The target was CRISPR-associated endoribonuclease Cas2, from Archaea.

Target sequence: MYVIIVYDVSVDKVSKLCQFLRQYLFWVQNSVFEGDLTESELKTVEIGIKRIIDEKKDCVIIYKILRGDILKKQHIGIRKSEPSSII

Starting minibinder sequence: GLKELFKYFSSYPEYREMREEIRKDFGGKGDREEYFIVLAKFIEGFAKAVIKAANAKDEEEAERVFKEFLEDFRKELEEFKKEWEERKKNQ

Folding the sequences together gives this model.
């Protein structure tokens, strides 16, 4: 599956997170990694992210693209407020 | 496949320009949270656009789909900027 990871993590964690993610994914730009992962590799990446970040302060979003037509979104850590306040 | 389309569209000058605009407008002092929110929305929209382009009937339609995404997101970015400025005024 194709995976895109966007993150907002504290300065003291960003280097370790990037070193870890580079083992599985390609750095695209600041705060973004992407690439192909197997289900097993995705599980390993999820576990590693949770081990590295502080889930009470940090946020990671994982976009998963299945068969080229299904986009799934997963959050790890806190959820950030969105600017849309109109219901 | 999708990997090649992601690489192809990631190299678009208009895509790179919009990424840089987002960084400049929202990646400033004390705006880290706003940058993340806008960046995540842009990446989500980009992924949806590439998926739609991958299901296009031909390469010409795929190009059209992606360019429409860029135009649509620019409008959303302008709306987001207005909404954000309004929130700052009320603080």
């Amino acid at each position: 599956m194709y995976v895109i990871i966007v993150y907002d993590v504290s300065v003291d964690k960003v280097s370790k997170l990037c070193q870890f993610l580079r083992q599985y994914l390609f750095w695209v730009q600041n705060s973004v990694f992407e690439g192909d992962l197997t289900e097993s590799e995705l599980k390993t990446v999820e576990i590693g992210i949770k081990r590295i970040i502080d889930e009470k302060k940090d946020c990671v979003i994982i976009y998963k693209i299945l068969r080229g037509d299904i986009l799934k979104k997963q959050h790890i850590g806190i959820r950030k407020s969105e600017p849309s306040s109109i219901i | 496949g999708l990997k090649e389309l992601f690489k192809y569209f990631s190299s678009y000058p208009e895509y790179r320009e919009m990424r840089e605009e987002i960084r400049k407008d929202f990646g400033g002092k004390g705006d880290r949270e706003e940058y993340f929110i806008v960046l995540a929305k842009f990446i989500e929209g980009f992924a949806k656009a590439v998926i739609k382009a991958a299901n296009a009937k031909d390469e010409e339609e795929a190009e059209r789909v992606f360019k429409e995404f860029l135009e649509d997101f620019r409008k959303e970015l302008e709306e987001f900027k207005k909404e954000w400025e309004e929130r700052k005024k009320n603080q």

All structures and binding outcomes described here were predicted by computation, and none was measured in the laboratory.

The first round tried Ala54→Asn, in the binder's third helix, and the calculation was indifferent to it. Alanine had made no consistent contact with the target, and the longer, polar asparagine only grazed the target's Gly68, in a loop. The starting sequence remained the working design.

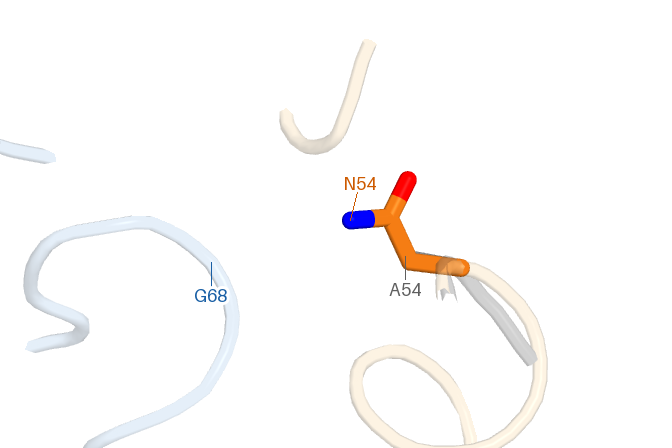
Binder Ala54→Asn near target Gly68, with the old side chain in gray, the new one in orange and the target in blue. The close-ups each come from a single predicted structure, whose polar contacts are dashed; the text follows the consensus of the predictions, so the two can differ.

Glu44→Gly, also in the third helix, was disfavored by the calculation. The glutamate had rested against the target's Tyr63, hydrogen-bonded to it and formed a salt bridge with target Lys73. Glycine, with no side chain, merely brushed target Tyr63 and Leu71, and the binder's Leu39 lost its contact with target Val32. The missing interactions probably explained the result, although glycine also tends to destabilize a helix. Glu44 stayed.

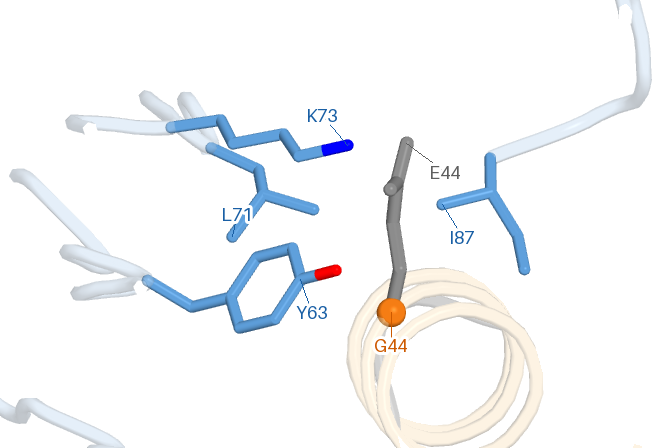
Binder Glu44→Gly, with target Tyr63, Leu71, Lys73 and Ile87.

Next came Ile51→Phe, further along that helix, which the calculation disfavored. Isoleucine had sat against the target's Ile65 and Asp69. Phenylalanine kept Asp69 but exchanged Ile65 for Ile70, while the binder's Phe80 gained a contact with target Ile86. A broad, rigid ring may have fitted beside Ile65 less well than a branched aliphatic side chain, and the change was dropped.

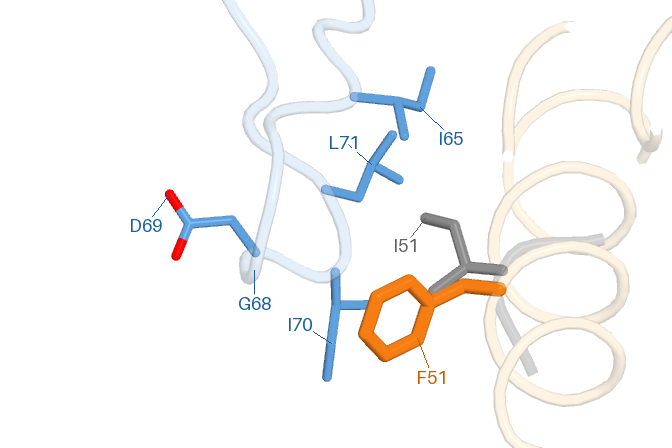
Binder Ile51→Phe, with target Ile65, Gly68, Asp69, Ile70 and Leu71.

Ser10→Arg, in the first helix, was strongly favored. Serine had had no regular partner on the target, whereas arginine lay against the target's Val28 and formed a salt bridge with its Glu34. Arginine suits such a pair of neighbors, since its long hydrocarbon stem can cover a nonpolar residue while its charged tip meets an acid. Elsewhere, binder Leu2 gained a contact with target Tyr2, and binder Ile43 lost one with target Ile4. The arginine's new interactions were the likeliest source of the gain, and Arg10 entered the working design.

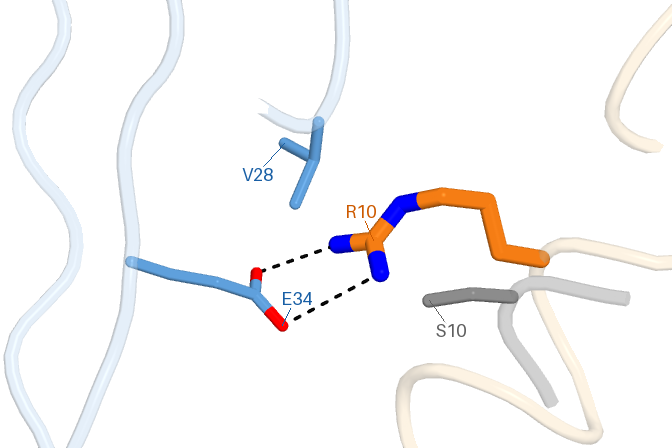
Binder Ser10→Arg, with target Val28 and Glu34.

Glu33→Arg, in the third helix, was neither favored nor disfavored. Both side chains leaned on the target's Lys80, and binder Ile37 picked up a contact with target Ser81. Reversing a charge beside a lysine might have been expected to matter, but the glutamate had formed no salt bridge there, so the contact perhaps depended little on charge. Glu33 was retained.

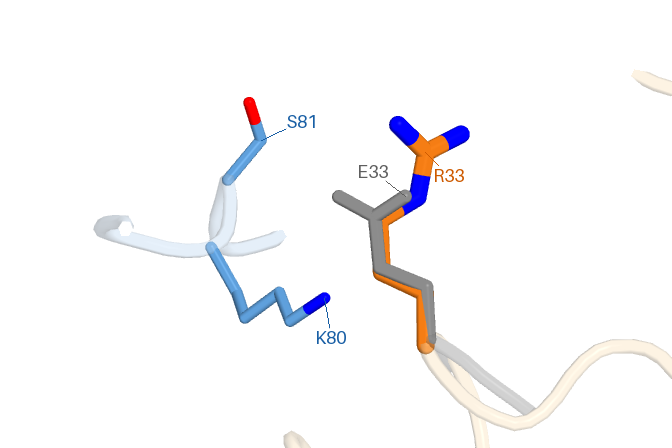
Binder Glu33→Arg, with target Lys80 and Ser81.

In the fourth helix, Glu76→Leu came out level with the working design. Glutamate had lain against Ile87, at the end of the target chain, while leucine only skimmed target Ser85. The more hydrophobic side chain apparently found little to bury itself against, and it was not adopted.

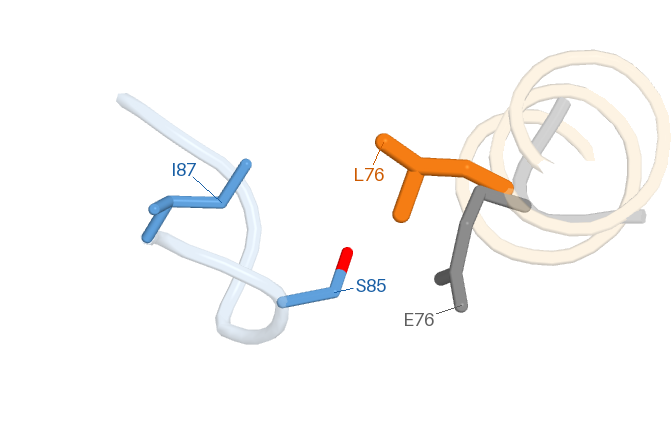
Binder Glu76→Leu, with target Ser85 and Ile87.

The following round tried Glu34→Asp in the binder's third helix, and the calculation showed no preference. Neither acid engaged the target consistently. A contact appeared between binder Lys41 and target Glu82 without any evident benefit, and the working design kept its glutamate.

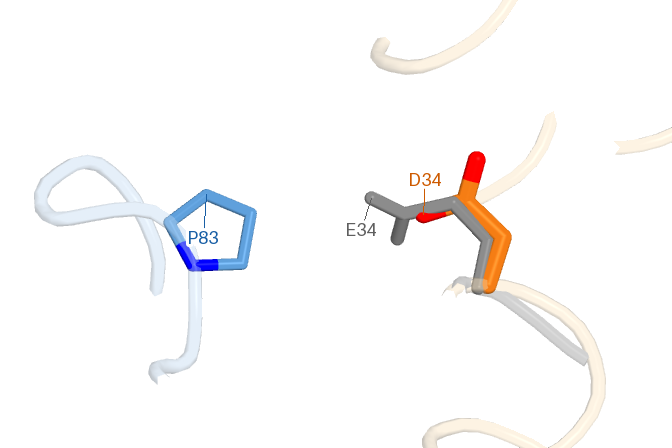
Binder Glu34→Asp, with target Pro83.

Arg19→Gln, in the second helix, was favored by the calculation. In the working design, arginine had simply rested against the target's Gln29, whereas glutamine hydrogen-bonded to it. Two amides can pair well because each both donates and accepts hydrogen bonds, which plausibly accounted for the gain. The contact between binder Lys41 and target Glu82 appeared again, but it had brought no advantage in the previous round. Gln19 was carried forward alongside Arg10.

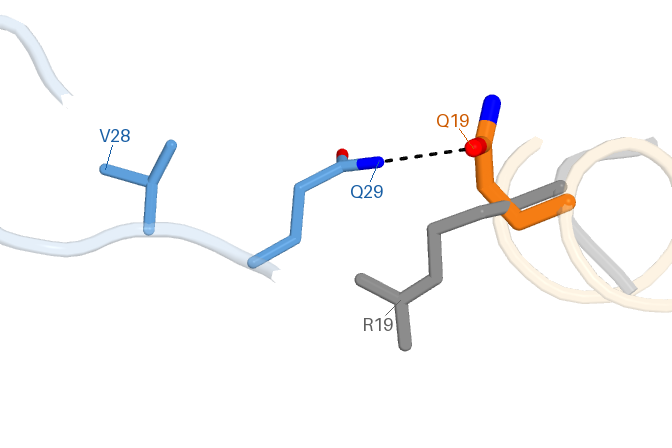
Binder Arg19→Gln, with target Val28 and Gln29.

Back in the first helix, Phe6→Ile was disfavored. The phenylalanine ring had spanned a hydrophobic patch formed by Tyr2, Ile4 and Ile65 on the target's strands, and isoleucine reached only Tyr2. Binder Tyr15 also lost its hydrogen bond to target Gln29, and binder Ile43 its contact with target Val32. A new salt bridge from binder Lys3 to target Asp36 did not compensate. Isoleucine seemed too small to cover the patch, and Phe6 stayed.

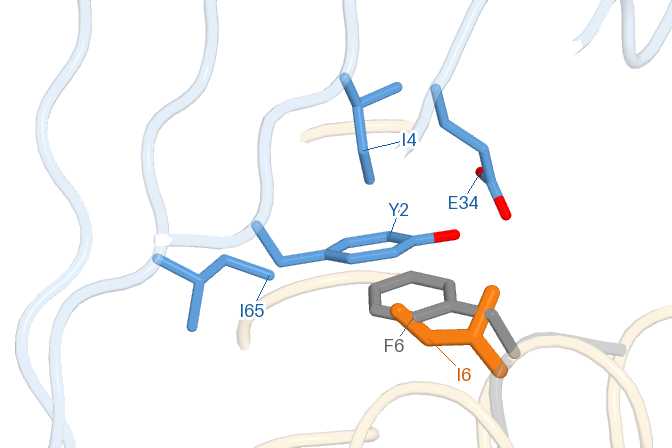
Binder Phe6→Ile, with target Tyr2, Ile4, Glu34 and Ile65.

Glu63→Asp, in the fourth helix, made no appreciable difference to the calculation. The change preserved the charge at a position where neither residue had a lasting contact with the target. It was set aside.

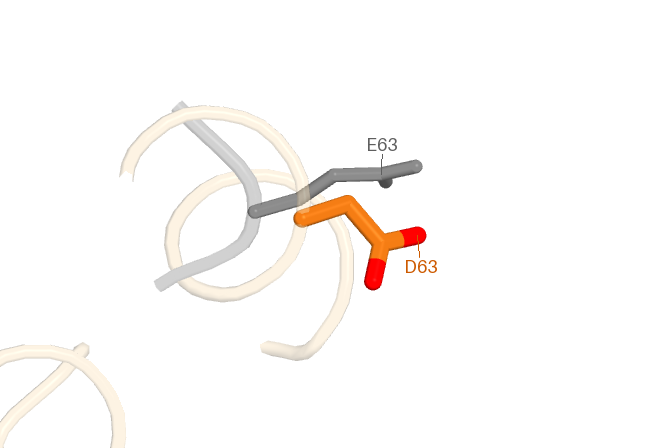
Binder Glu63→Asp, with no target residue close enough to be drawn.

Gly27→Leu, in the second helix, was favored. Neither glycine nor leucine made a persistent contact with the target. Elsewhere, binder Ile37 gained a contact with target Pro83, while binder Arg32 and Lys41 stopped packing against target Asp8 and Glu82, respectively. These shifts did not explain the result. Leucine is a much better helix former than glycine and may have steadied the binder's own fold, but that was only an inference. Leu27 joined the working design.

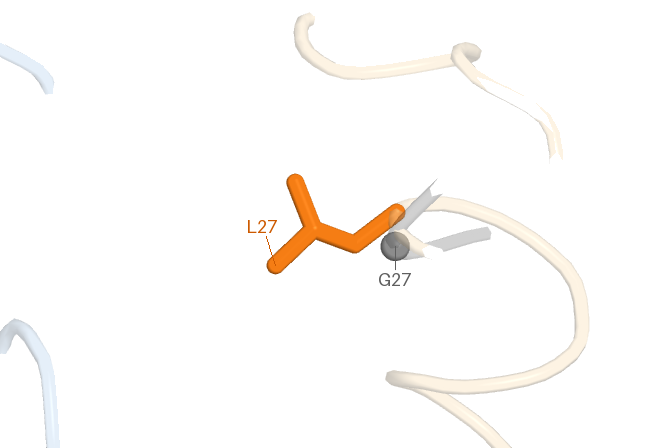
Binder Gly27→Leu, with no target residue near enough to appear.

Phe6→Ile was then tried with Leu27 in place, and the calculation again disfavored it. As before, isoleucine kept target Tyr2 but gave up Ile4 and Ile65, and this time binder Leu2 lost Tyr2. Binder Lys3 formed a salt bridge with target Asp36, binder Tyr35 hydrogen-bonded to the backbone of target Asn30, and binder Ile51 met target Leu71. The same outcome despite different surrounding contacts strengthened the inference that the ring's coverage mattered. Phe6 was kept.

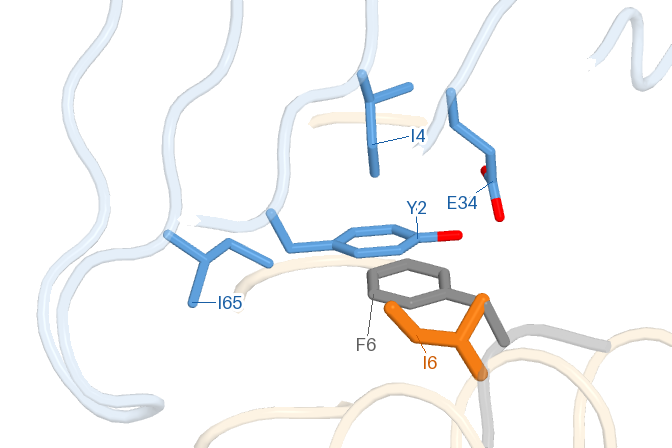
Binder Phe6→Ile, shown beside target Tyr2, Ile4, Glu34 and Ile65.

Ile51→Leu, in the third helix, was neutral in the calculation. Leucine met the same target residues as isoleucine, Ile65 and Asp69. Together with the earlier phenylalanine result, this suggested that the exact branching mattered less than keeping an aliphatic side chain against Ile65. The working design retained Ile51.

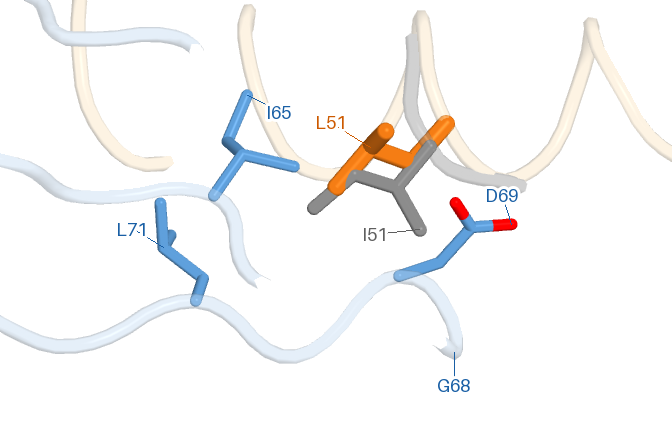
Binder Ile51→Leu, with target Ile65, Gly68, Asp69 and Leu71.

One helical turn away, Ala47→Leu was disfavored. Alanine had sat against the target's Leu71, and leucine reached Ile4 and Tyr63 as well. The binder's Leu2 shifted from target Tyr2 to Asp69, and its Lys3 and Tyr35 gained polar links to target Asp36 and the Asn30 backbone. However, binder Phe6 lost target Ile4, and binder Arg10 lost target Val28. The larger side chain may have acted as a wedge, making its own contacts at the expense of the first helix. Ala47 stayed.

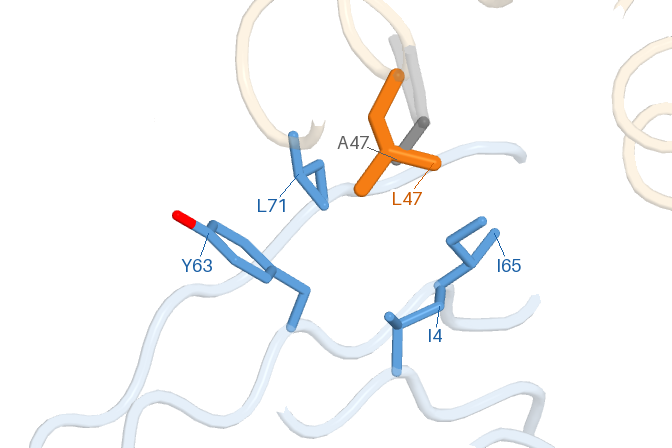
Binder Ala47→Leu, with target Ile4, Tyr63, Ile65 and Leu71.

Glu83→Val, in the fourth helix, left the prediction essentially unchanged. Glutamate had only brushed the target's Ser84 and Ser85, while valine settled against its Ile86. A hydrophobic contact with this terminal loop was apparently worth little, possibly because chain ends tend to be mobile. The change was not kept.

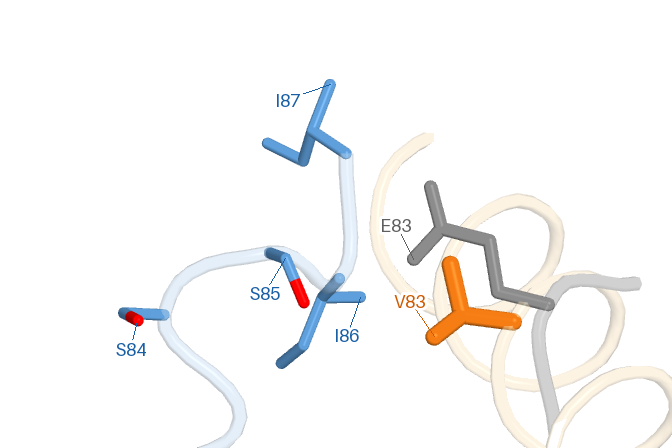
Binder Glu83→Val, with target Ser84, Ser85, Ile86 and Ile87.

Ala40→Ser, in the third helix, drew no preference from the calculation. Both residues hydrogen-bonded to the target's Tyr63 through their own backbone, which probably explained why one small side chain served as well as the other. Ala40 remained.

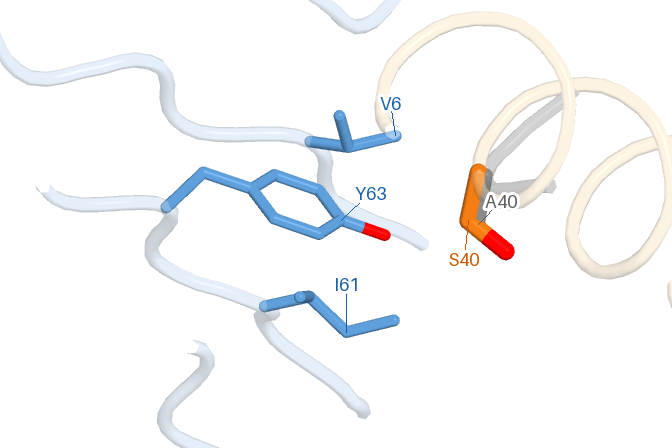
Binder Ala40→Ser, with target Val6, Ile61 and Tyr63.

The best design overall carried Ser10→Arg, Arg19→Gln and Gly27→Leu. The calculation strongly favored it over the starting design, and its interface was predicted with confidence.

Final sequence: GLKELFKYFRSYPEYREMQEEIRKDFLGKGDREEYFIVLAKFIEGFAKAVIKAANAKDEEEAERVFKEFLEDFRKELEEFKKEWEERKKNQ

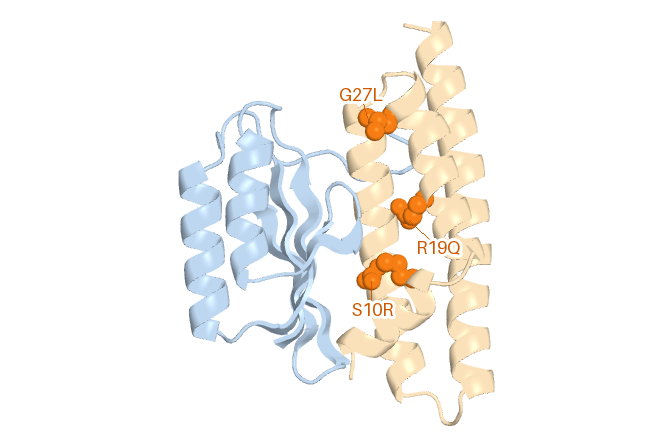
The whole final complex, with the target in pale blue, the binder in pale orange and the side chains that differ from the start as orange spheres.

Taken together, the predictions favored a binder that covered the hydrophobic face of the target's strands with side chains of fitting size. That meant a large aromatic at binder position 6 across target Tyr2, Ile4 and Ile65, a small residue at 47 against target Leu71, and isoleucine or leucine at 51 against target Ile65. Alanine and serine both served at 40. The binder's Phe36, Leu39 and Ile43 covered the area around target Val6, and its Arg32 paired with target Asp8, although these positions were never varied.

Around that core, the predictions favored matched polar partners: arginine at binder position 10 for target Glu34 and Val28, glutamine at 19 for target Gln29, and glutamate at 44 for target Tyr63 and Lys73. Away from the interface, leucine was preferred to glycine at 27, while changes facing the target's terminal loop made little difference. The changes to avoid, by these predictions, were shrinking Phe6 to isoleucine, removing the side chain of Glu44, and adding bulk as leucine at 47 or phenylalanine at 51.